# Mutating a minibinder against a Richelia swivel domain protein

The target was an aconitase A/isopropylmalate dehydratase small subunit swivel domain-containing protein from an unclassified Richelia, possibly just one domain of it. Its binding site combined a leucine-rich C-terminal helix with a short strand and a neighbouring helical patch.

Target sequence: MMNQLKTLHLGDDINTDDIIPFNHCTTTDPEHLKHYAFEHLIGKDKLLEYEIIEAGRNFGCGSSREHAPVAIKGAGIKKVRACSFAGIFYRNSINIGLNLEVIDQPNTDSSTKRLLQQTLSILYD

Starting minibinder, 92 residues: SGPLERAADEFLTNVAIVADTDNEKIAAASARIVKIAARYIKRLLRAYSKEVRDEALSIMRTLTTLALNGEGYDNKVFRDAMVRLQKLVANN

Backbone model:
């Protein structure tokens, strides 16, 4: 069995709606929420394939919904690593025992990331 | 002719490659598709309608996130985002 940690790589300003769509917030049950974490960005049940989240600045911004850290922990994410966390998301995460780490910058080294950097430069040029 | 027509031609070429290519090459073709889509999204981000600009940004965030993680045309969210982009371009 492979013991390698699979990491989901995200950008800046991942808000609570990115993490868990509002229409799924009728319950706080992690066994329900885990299936819909990041549904609109990566697809239903895709977060279950990952063990680590790495993101940029302001992770968990937007509304104060506690459903967001509950969905992440429910999906089996062992740690969220980000350049910074929105204050309410940070507190809610500590309250439920979701492990957070502040980092200087995400690990980035691949030809895919270089192509995406070129793509982003087209947008802001 | 022009940058957008050239980008559309390259888009269709890369979609055909993804359809005929094994999984090892899908990520590279998908990254090229995202780069081409960015040219359309750049134009749409300057649209007069806030609704058009917001949808274009949403599509861009989705496609970028998927490409960062090696997900591409074999992912339904990717394909749905490309359909959303096609419709947005056709209507604006």
């Amino acid at each position: 069995m492979m013991n390698q940690l699979k990491t989901l790589h995200l950008g800046d300003d991942i808000n609570t709606d990115d993490i868990i769509p509002f229409n799924h917030c009728t319950t706080t049950d992690p066994e329900h929420l885990k299936h819909y974490a990041f549904e609109h960005l990566i697809g239903k049940d895709k977060l279950l394939e990952y063990e680590i989240i790495e993101a940029g600045r302001n992770f968990g911004c937007g509304s104060s919904r506690e459903h967001a850290p509950v969905a992440i922990k429910g999906a089996g994410i062992k740690k969220v690593r980000a350049c910074s966390f929105a204050g309410i998301f940070y507190r809610n995460s500590i309250n439920i025992g979701l492990n957070l780490e502040v980092i200087d910058q995400p690990n980035t080294d691949s030809s895919t990331k270089r192509l995406l950097q070129q793509t982003l430069s087209i947008l802001y040029d | 002719s022009g940058p957008l027509e050239r980008a559309a031609d390259e888009f269709l070429t890369n979609v055909a490659i993804v359809a005929d290519t094994d999984n090892e090459k899908i990520a590279a073709a998908s990254a090229r598709i995202v780069k081409i889509a960015a040219r359309y999204i750049k134009r749409l981000l300057r649209a007069y309608s806030k609704e058009v600009r917001d949808e274009a940004l949403s599509i861009m965030r989705t496609l970028t996130t998927l490409a960062l993680n090696g997900e591409g045309y074999d992912n339904k969210v990717f394909r749905d985002a490309m359909v959303r982009l096609q419709k947005l371009v056709a209507n604006n």

The structures and binding effects described here were all computed predictions, not measurements.

Initially, binder helix 2 rested on target I122 and L123, while helix 3 reached across target L116 and L120 to H9 and I42. Each candidate was made from the best design so far, the incumbent, and its mutations were kept only if it scored above that design.

## T to V at position 62, T to L at position 65

Predicted binding improved, making this candidate the incumbent. In binder helix 3, T65 had only grazed the target, whereas leucine packed against target L10, L41 and L120, plausibly suiting that greasy patch. Binder position 62 stayed marginal. The pose also shifted, so neither mutation could take sole credit.

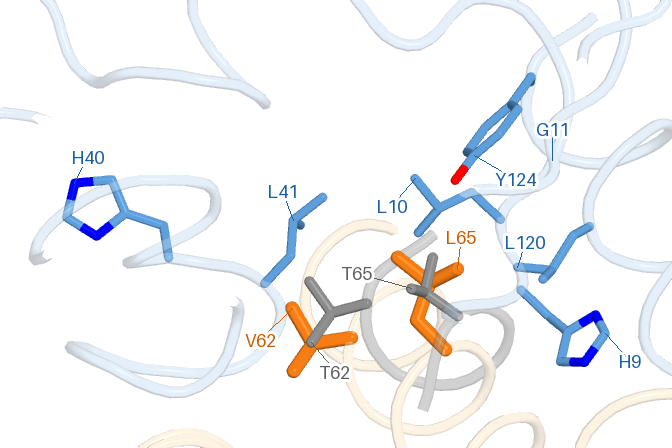
T to L at position 65 and T to V at position 62, with old side chains gray, new ones orange, and target residues including L10, L41 and L120 blue. Only one of the repeated predictions is pictured each time, with dashes for its possible hydrogen bonds; a bond that most other predictions lack is treated as absent in the text.

## F to H at position 11, N to Y at position 14

Predicted binding was essentially unchanged, and the incumbent stayed. In binder helix 1, F11 had packed against target T119 and L123, but neither new residue held a contact in the shifted pose. That aromatic packing appeared dispensable.

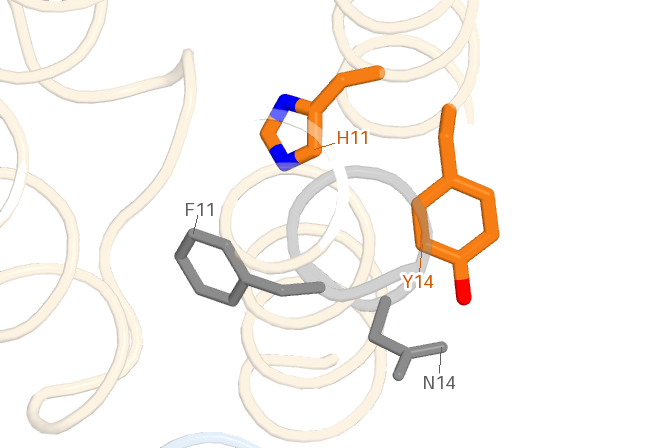
F to H at position 11 and N to Y at position 14, with the old binder overlaid on the new pose.

## L to M at position 68, V to F at position 77

This candidate scored below the incumbent. Binder M68 kept target H9 and L116 but traded K113 and Q117 for L10 and T112. In binder helix 4, F77 spread from target I42 across H40 to G43. The pose shifted and binder V18 lost its packing, perhaps offsetting those gains.

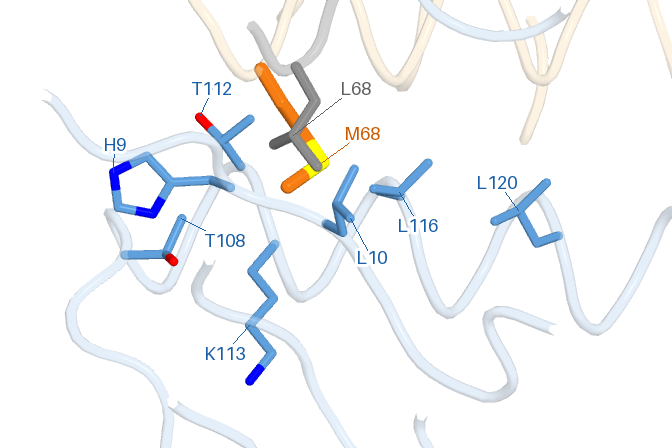
L to M at position 68, near target H9, L10, T112 and L116.

## V to I at position 15, I to K at position 41, R to K at position 61

The modelled interaction got stronger, and all three mutations were carried forward. Binder I41 had lacked a steady contact, but lysine packed against target I122 and hydrogen-bonded to the D125 backbone, a plausible source of the gain. Binder K61 gave up arginine's salt bridge to target D18, keeping Y124 and adding L123 as the pose shifted. Binder I15 held no contact.

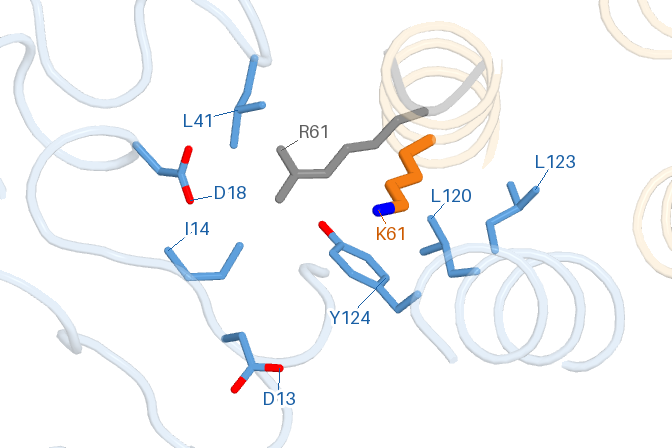
R to K at position 61, near target D18, L123 and Y124.

## K to E at position 41, L to E at position 66

Predicted binding was sharply reduced, and no reliable pose emerged to explain why. Possibly glutamate at binder position 41 repelled the target's acidic C-terminus, while at position 66 it put a charge where leucine had covered target I42.

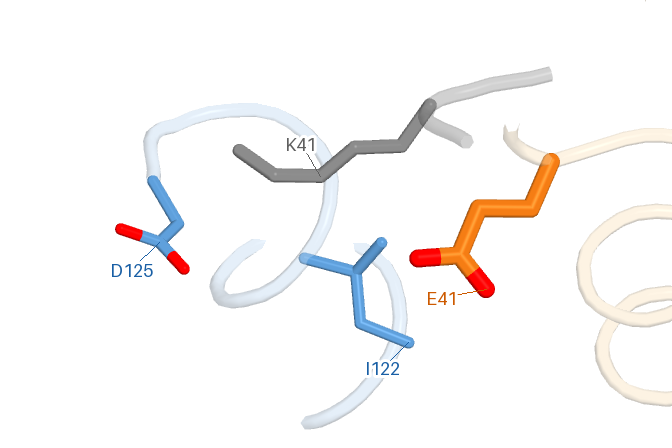
K to E at position 41, overlaid on the earlier pose beside target I122 and D125.

## A to L at position 67, E to R at position 71

This pair scored far below the incumbent. Binder L67 packed more fully against target L116, but loop residue 71 lost its salt bridge to target K46 and placed a positive charge near target K6. The charge reversal seemed the likelier culprit.

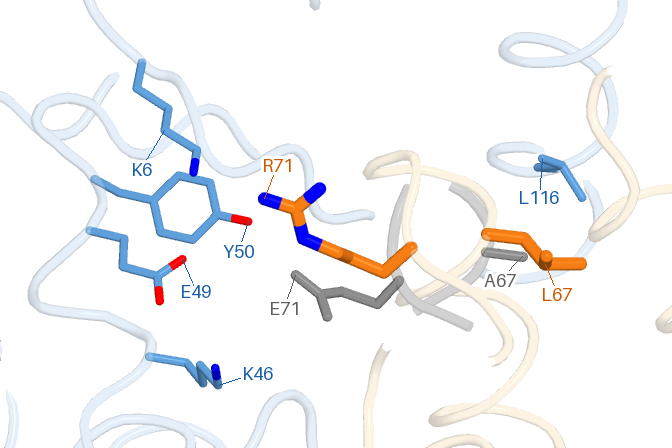
A to L at position 67 and E to R at position 71, near target K6, K46 and L116.

## S to N at position 30, L to F at position 68

The modelled interaction got much weaker. In binder helix 2, N30 exchanged target T112 for L116. Binder F68 lost target Q117, and binder T64 lost target L116. Larger side chains may have fitted this stretch of helix poorly.

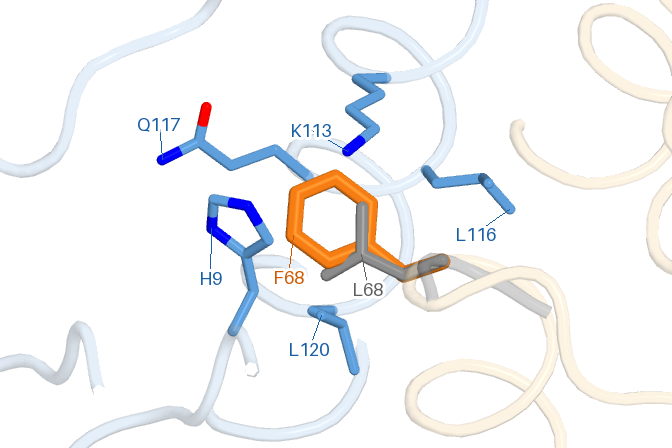
L to F at position 68, near target H9, K113, L116 and Q117.

## A to E at position 37, K to N at position 61

These mutations were predicted to diminish binding greatly. Binder E37 packed against target T119 and I122, bringing charge to a largely nonpolar surface that alanine had only skimmed. Binder N61, probably too short, lost lysine's packing against target L123 and Y124.

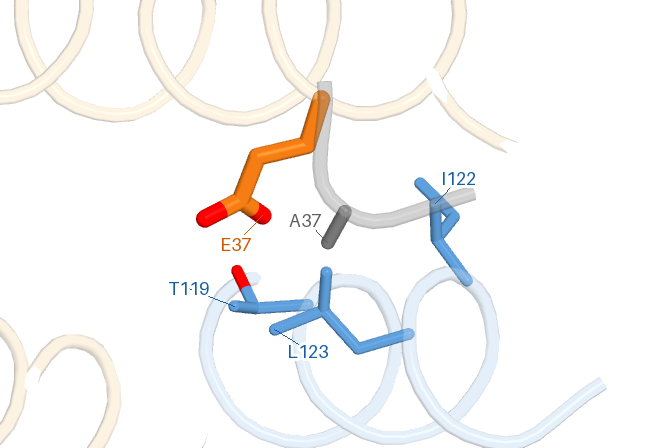
A to E at position 37, near target T119, I122 and L123.

## I to L at position 33, L to T at position 65

This candidate scored above the incumbent and replaced it. The restored binder T65 packed against target L41, where leucine had been contacting L10, and binder L33 remained peripheral. Elsewhere, binder V34 gained a backbone hydrogen bond to target T119, binder A37 met target I122, and binder V62 met target L41. The benefit may have come from overall seating, with the preference at position 65 depending on its surroundings.

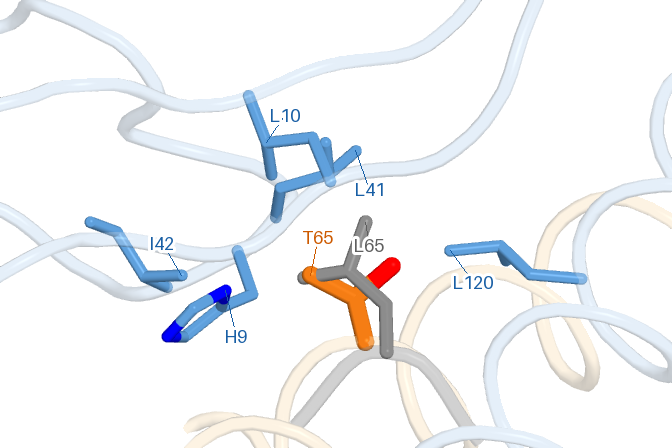
L to T at position 65, near target L10, L41 and L120.

## A to V at position 31, N to Q at position 75

Predicted binding fell steeply. Binder loop residue N75 had hydrogen-bonded to the target I42 backbone, but glutamine, one carbon longer, held no contact, nor did binder V31. The pose shifted and the salt bridge to target K46 disappeared, suggesting that the loop needed precise spacing.

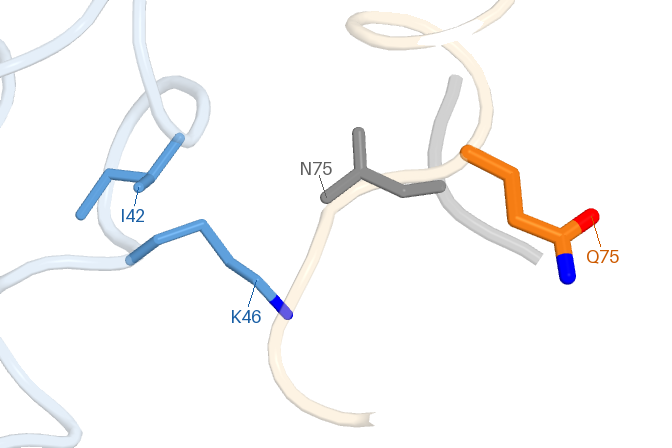
N to Q at position 75, near target I42 and K46.

## I to V at position 26, L to V at position 68

The modelled interaction got weaker. Binder V26 retained target T112, while binder V68 lost target K113. Valine's shorter reach at position 68 offered a possible explanation.

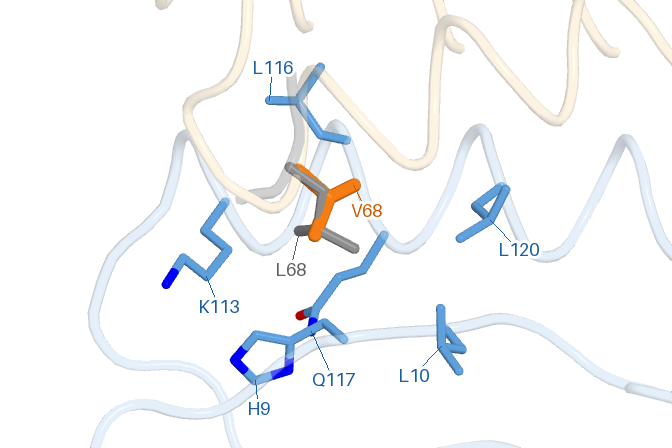
L to V at position 68, near target H9, K113, L116 and Q117.

## V to T at position 34, T to S at position 64, N to Q at position 75

This candidate scored far below the incumbent. It adopted a different pose in which none of the new residues held a contact. Binder V34 had packed against target L115 and Q118, and binder T64 against target T119 and L120. Losing methyl groups there may have compounded the loss of binder N75's hydrogen bond.

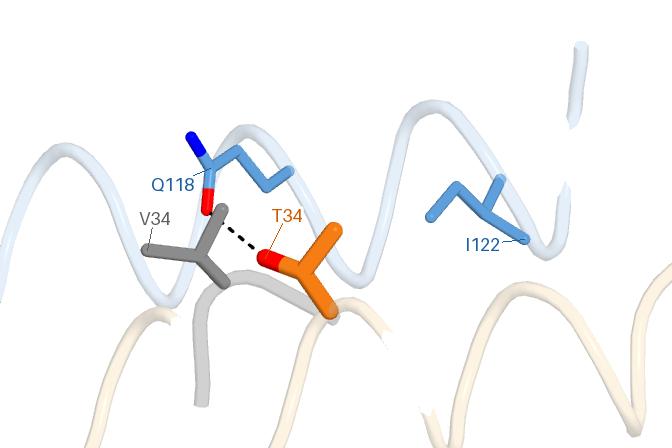
V to T at position 34, near target Q118 and I122, with the old binder overlaid on the new pose.

## L to A at position 66, L to Y at position 68, N to K at position 69

Predicted binding was greatly reduced. Binder A66 lost target I42, binder Y68 lost target H9, and binder K69 lost asparagine's packing and hydrogen bond along the target strand. In the shifted pose, helix 3 had apparently let go of that side of the site.

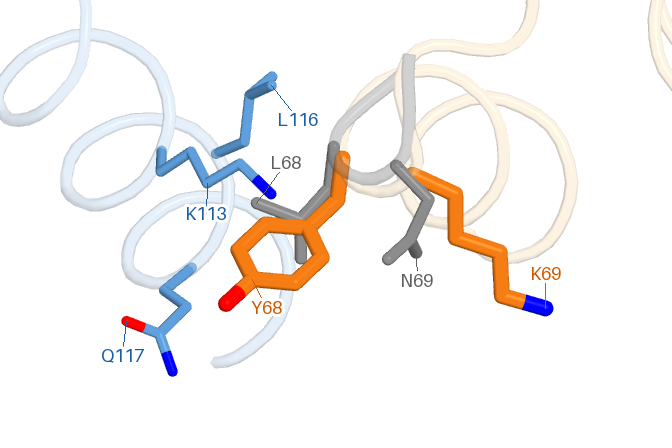
L to Y at position 68 and N to K at position 69, near target K113, L116 and Q117, with the old binder overlaid on the new pose.

## S to H at position 30, K to R at position 61, V to E at position 77

The modelled interaction weakened greatly. Binder H30 added target L116, and binder R61 added a hydrogen bond to the target L123 backbone. However, binder E77 slipped from target I42 to G43, and the salt bridge to target K46 vanished. Putting charge beside a hydrophobic residue may have outweighed the additions.

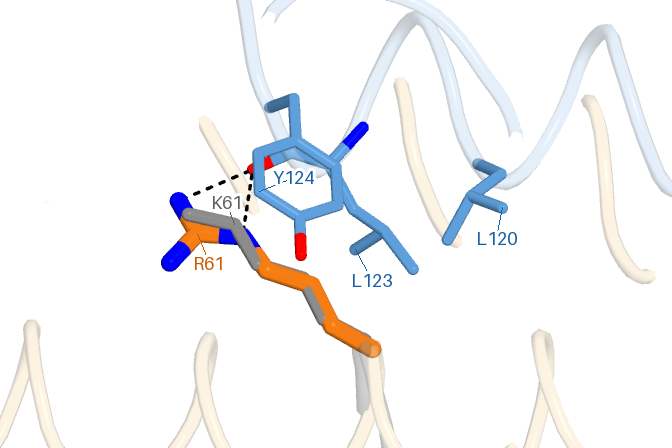
K to R at position 61, near target L120, L123 and Y124.

## V to A at position 34, E to R at position 71

This pair was predicted to diminish binding. Binder A34 kept its backbone hydrogen bond to target T119 but lost valine's packing against L115 and Q118. Binder R71 again forfeited the salt bridge to target K46. Either loss could have mattered.

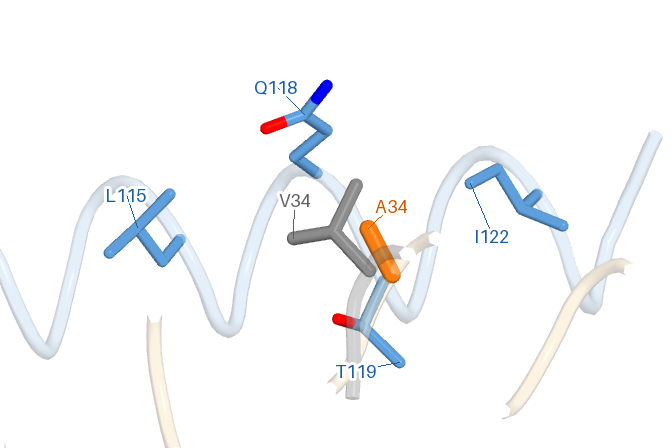
V to A at position 34, near target L115, Q118 and T119.

## S to N at position 30, L to M at position 66

The candidate scored far below the incumbent. Binder N30 again left target T112 for L116. Binder M66 only brushed target I42, which binder V77 also stopped covering, so branched leucine may have fitted that patch better than flexible methionine.

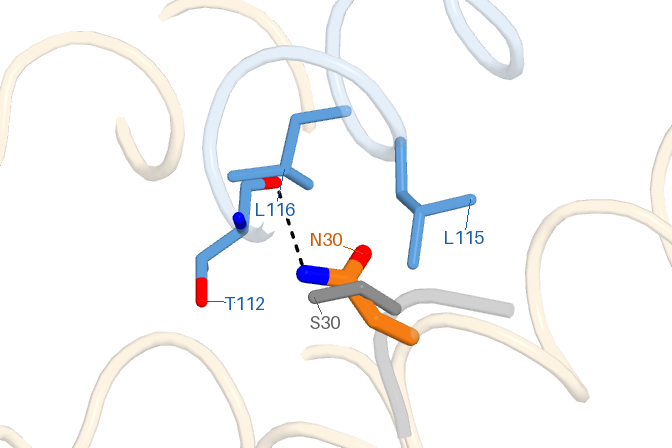
S to N at position 30, near target T112, L115 and L116.

## M to E at position 60, E to D at position 71

Predicted binding dropped sharply. Binder E60 lost methionine's hydrophobic contact with target L123, while binder D71 kept its charge but seemed too short to reach target K46. The pose shifted, and a new salt bridge from binder K61 to target D18 did not compensate.

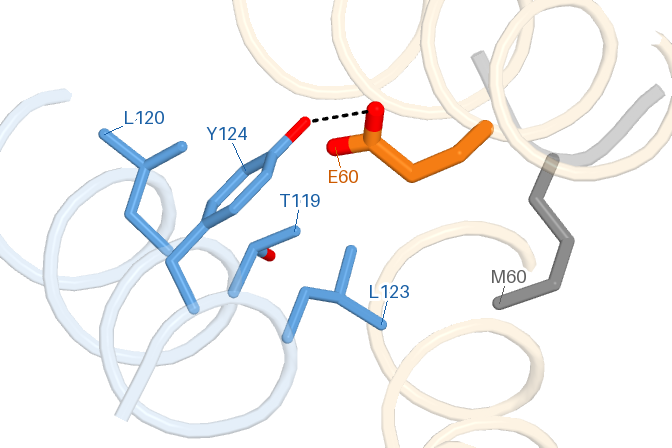
M to E at position 60, near target T119, L120 and L123.

## N to H at position 69, V to A at position 77

The modelled interaction became far weaker. Binder H69 lost target L8 and H9, and binder A77 lost target I42. Binder L66 and E71 lost their partners too, suggesting that these neighbouring contacts supported one another.

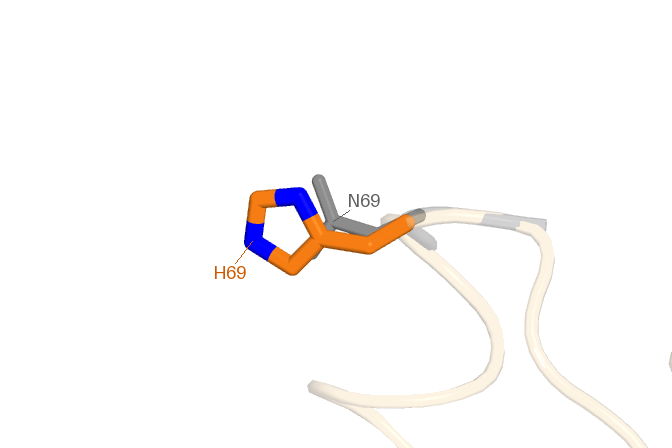
N to H at position 69, with the old binder overlaid on the new pose.

## I to L at position 26, A to V at position 37

Predicted binding was much reduced. Binder L26 lost target T112, binder V37 lost target I122 and L123, and the hydrogen bond to target T119 disappeared. Both mutations preserved hydrophobicity, so shape probably mattered along helix 2.

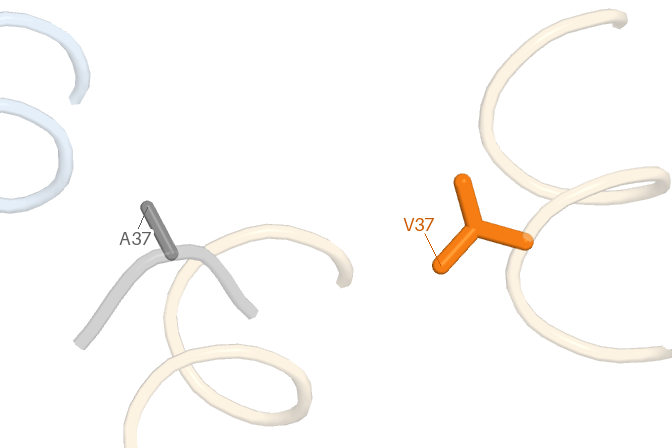
A to V at position 37, with the old binder overlaid on the new pose.

## The final design

The best design was the incumbent established by I to L at position 33 and L to T at position 65, which restored the original threonine. It also carried V to I at position 15, I to K at position 41, R to K at position 61 and T to V at position 62. It scored far above the start, with a confidently predicted interface.

Final sequence: SGPLERAADEFLTNIAIVADTDNEKIAAASARLVKIAARYKKRLLRAYSKEVRDEALSIMKVLTTLALNGEGYDNKVFRDAMVRLQKLVANN

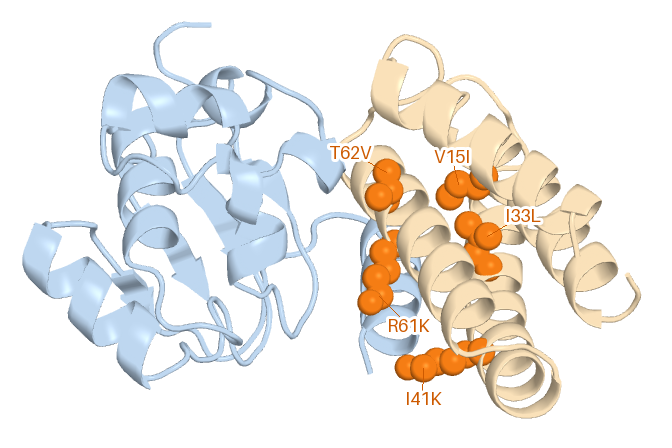
The final complex, with the target pale blue, the binder pale orange and side chains that differ from the start as orange spheres.

## What this target wants from a binder

Because mutations came in groups, individual preferences remained inferences. Along the target's C-terminal helix, the predictions favored small binder residues at positions 30 and 37, hydrophobic I26, V34, M60 and L68, and threonine at 64. Lysines at binder positions 41 and 61 suited the end of that helix.

Across the rest of the site, they favored binder V62 and T65 against target L41, and binder L66 and V77 around target I42. Binder N69 and N75 supplied hydrogen bonds to the target backbone, and binder E71 had the charge and length to pair with target K46.

The predictions argued against acidic residues on hydrophobic patches, reversing or shortening binder E71, and replacing binder L68. Even conservative swaps often accompanied weaker modelled binding, so side-chain length and branching appeared to matter alongside chemical class.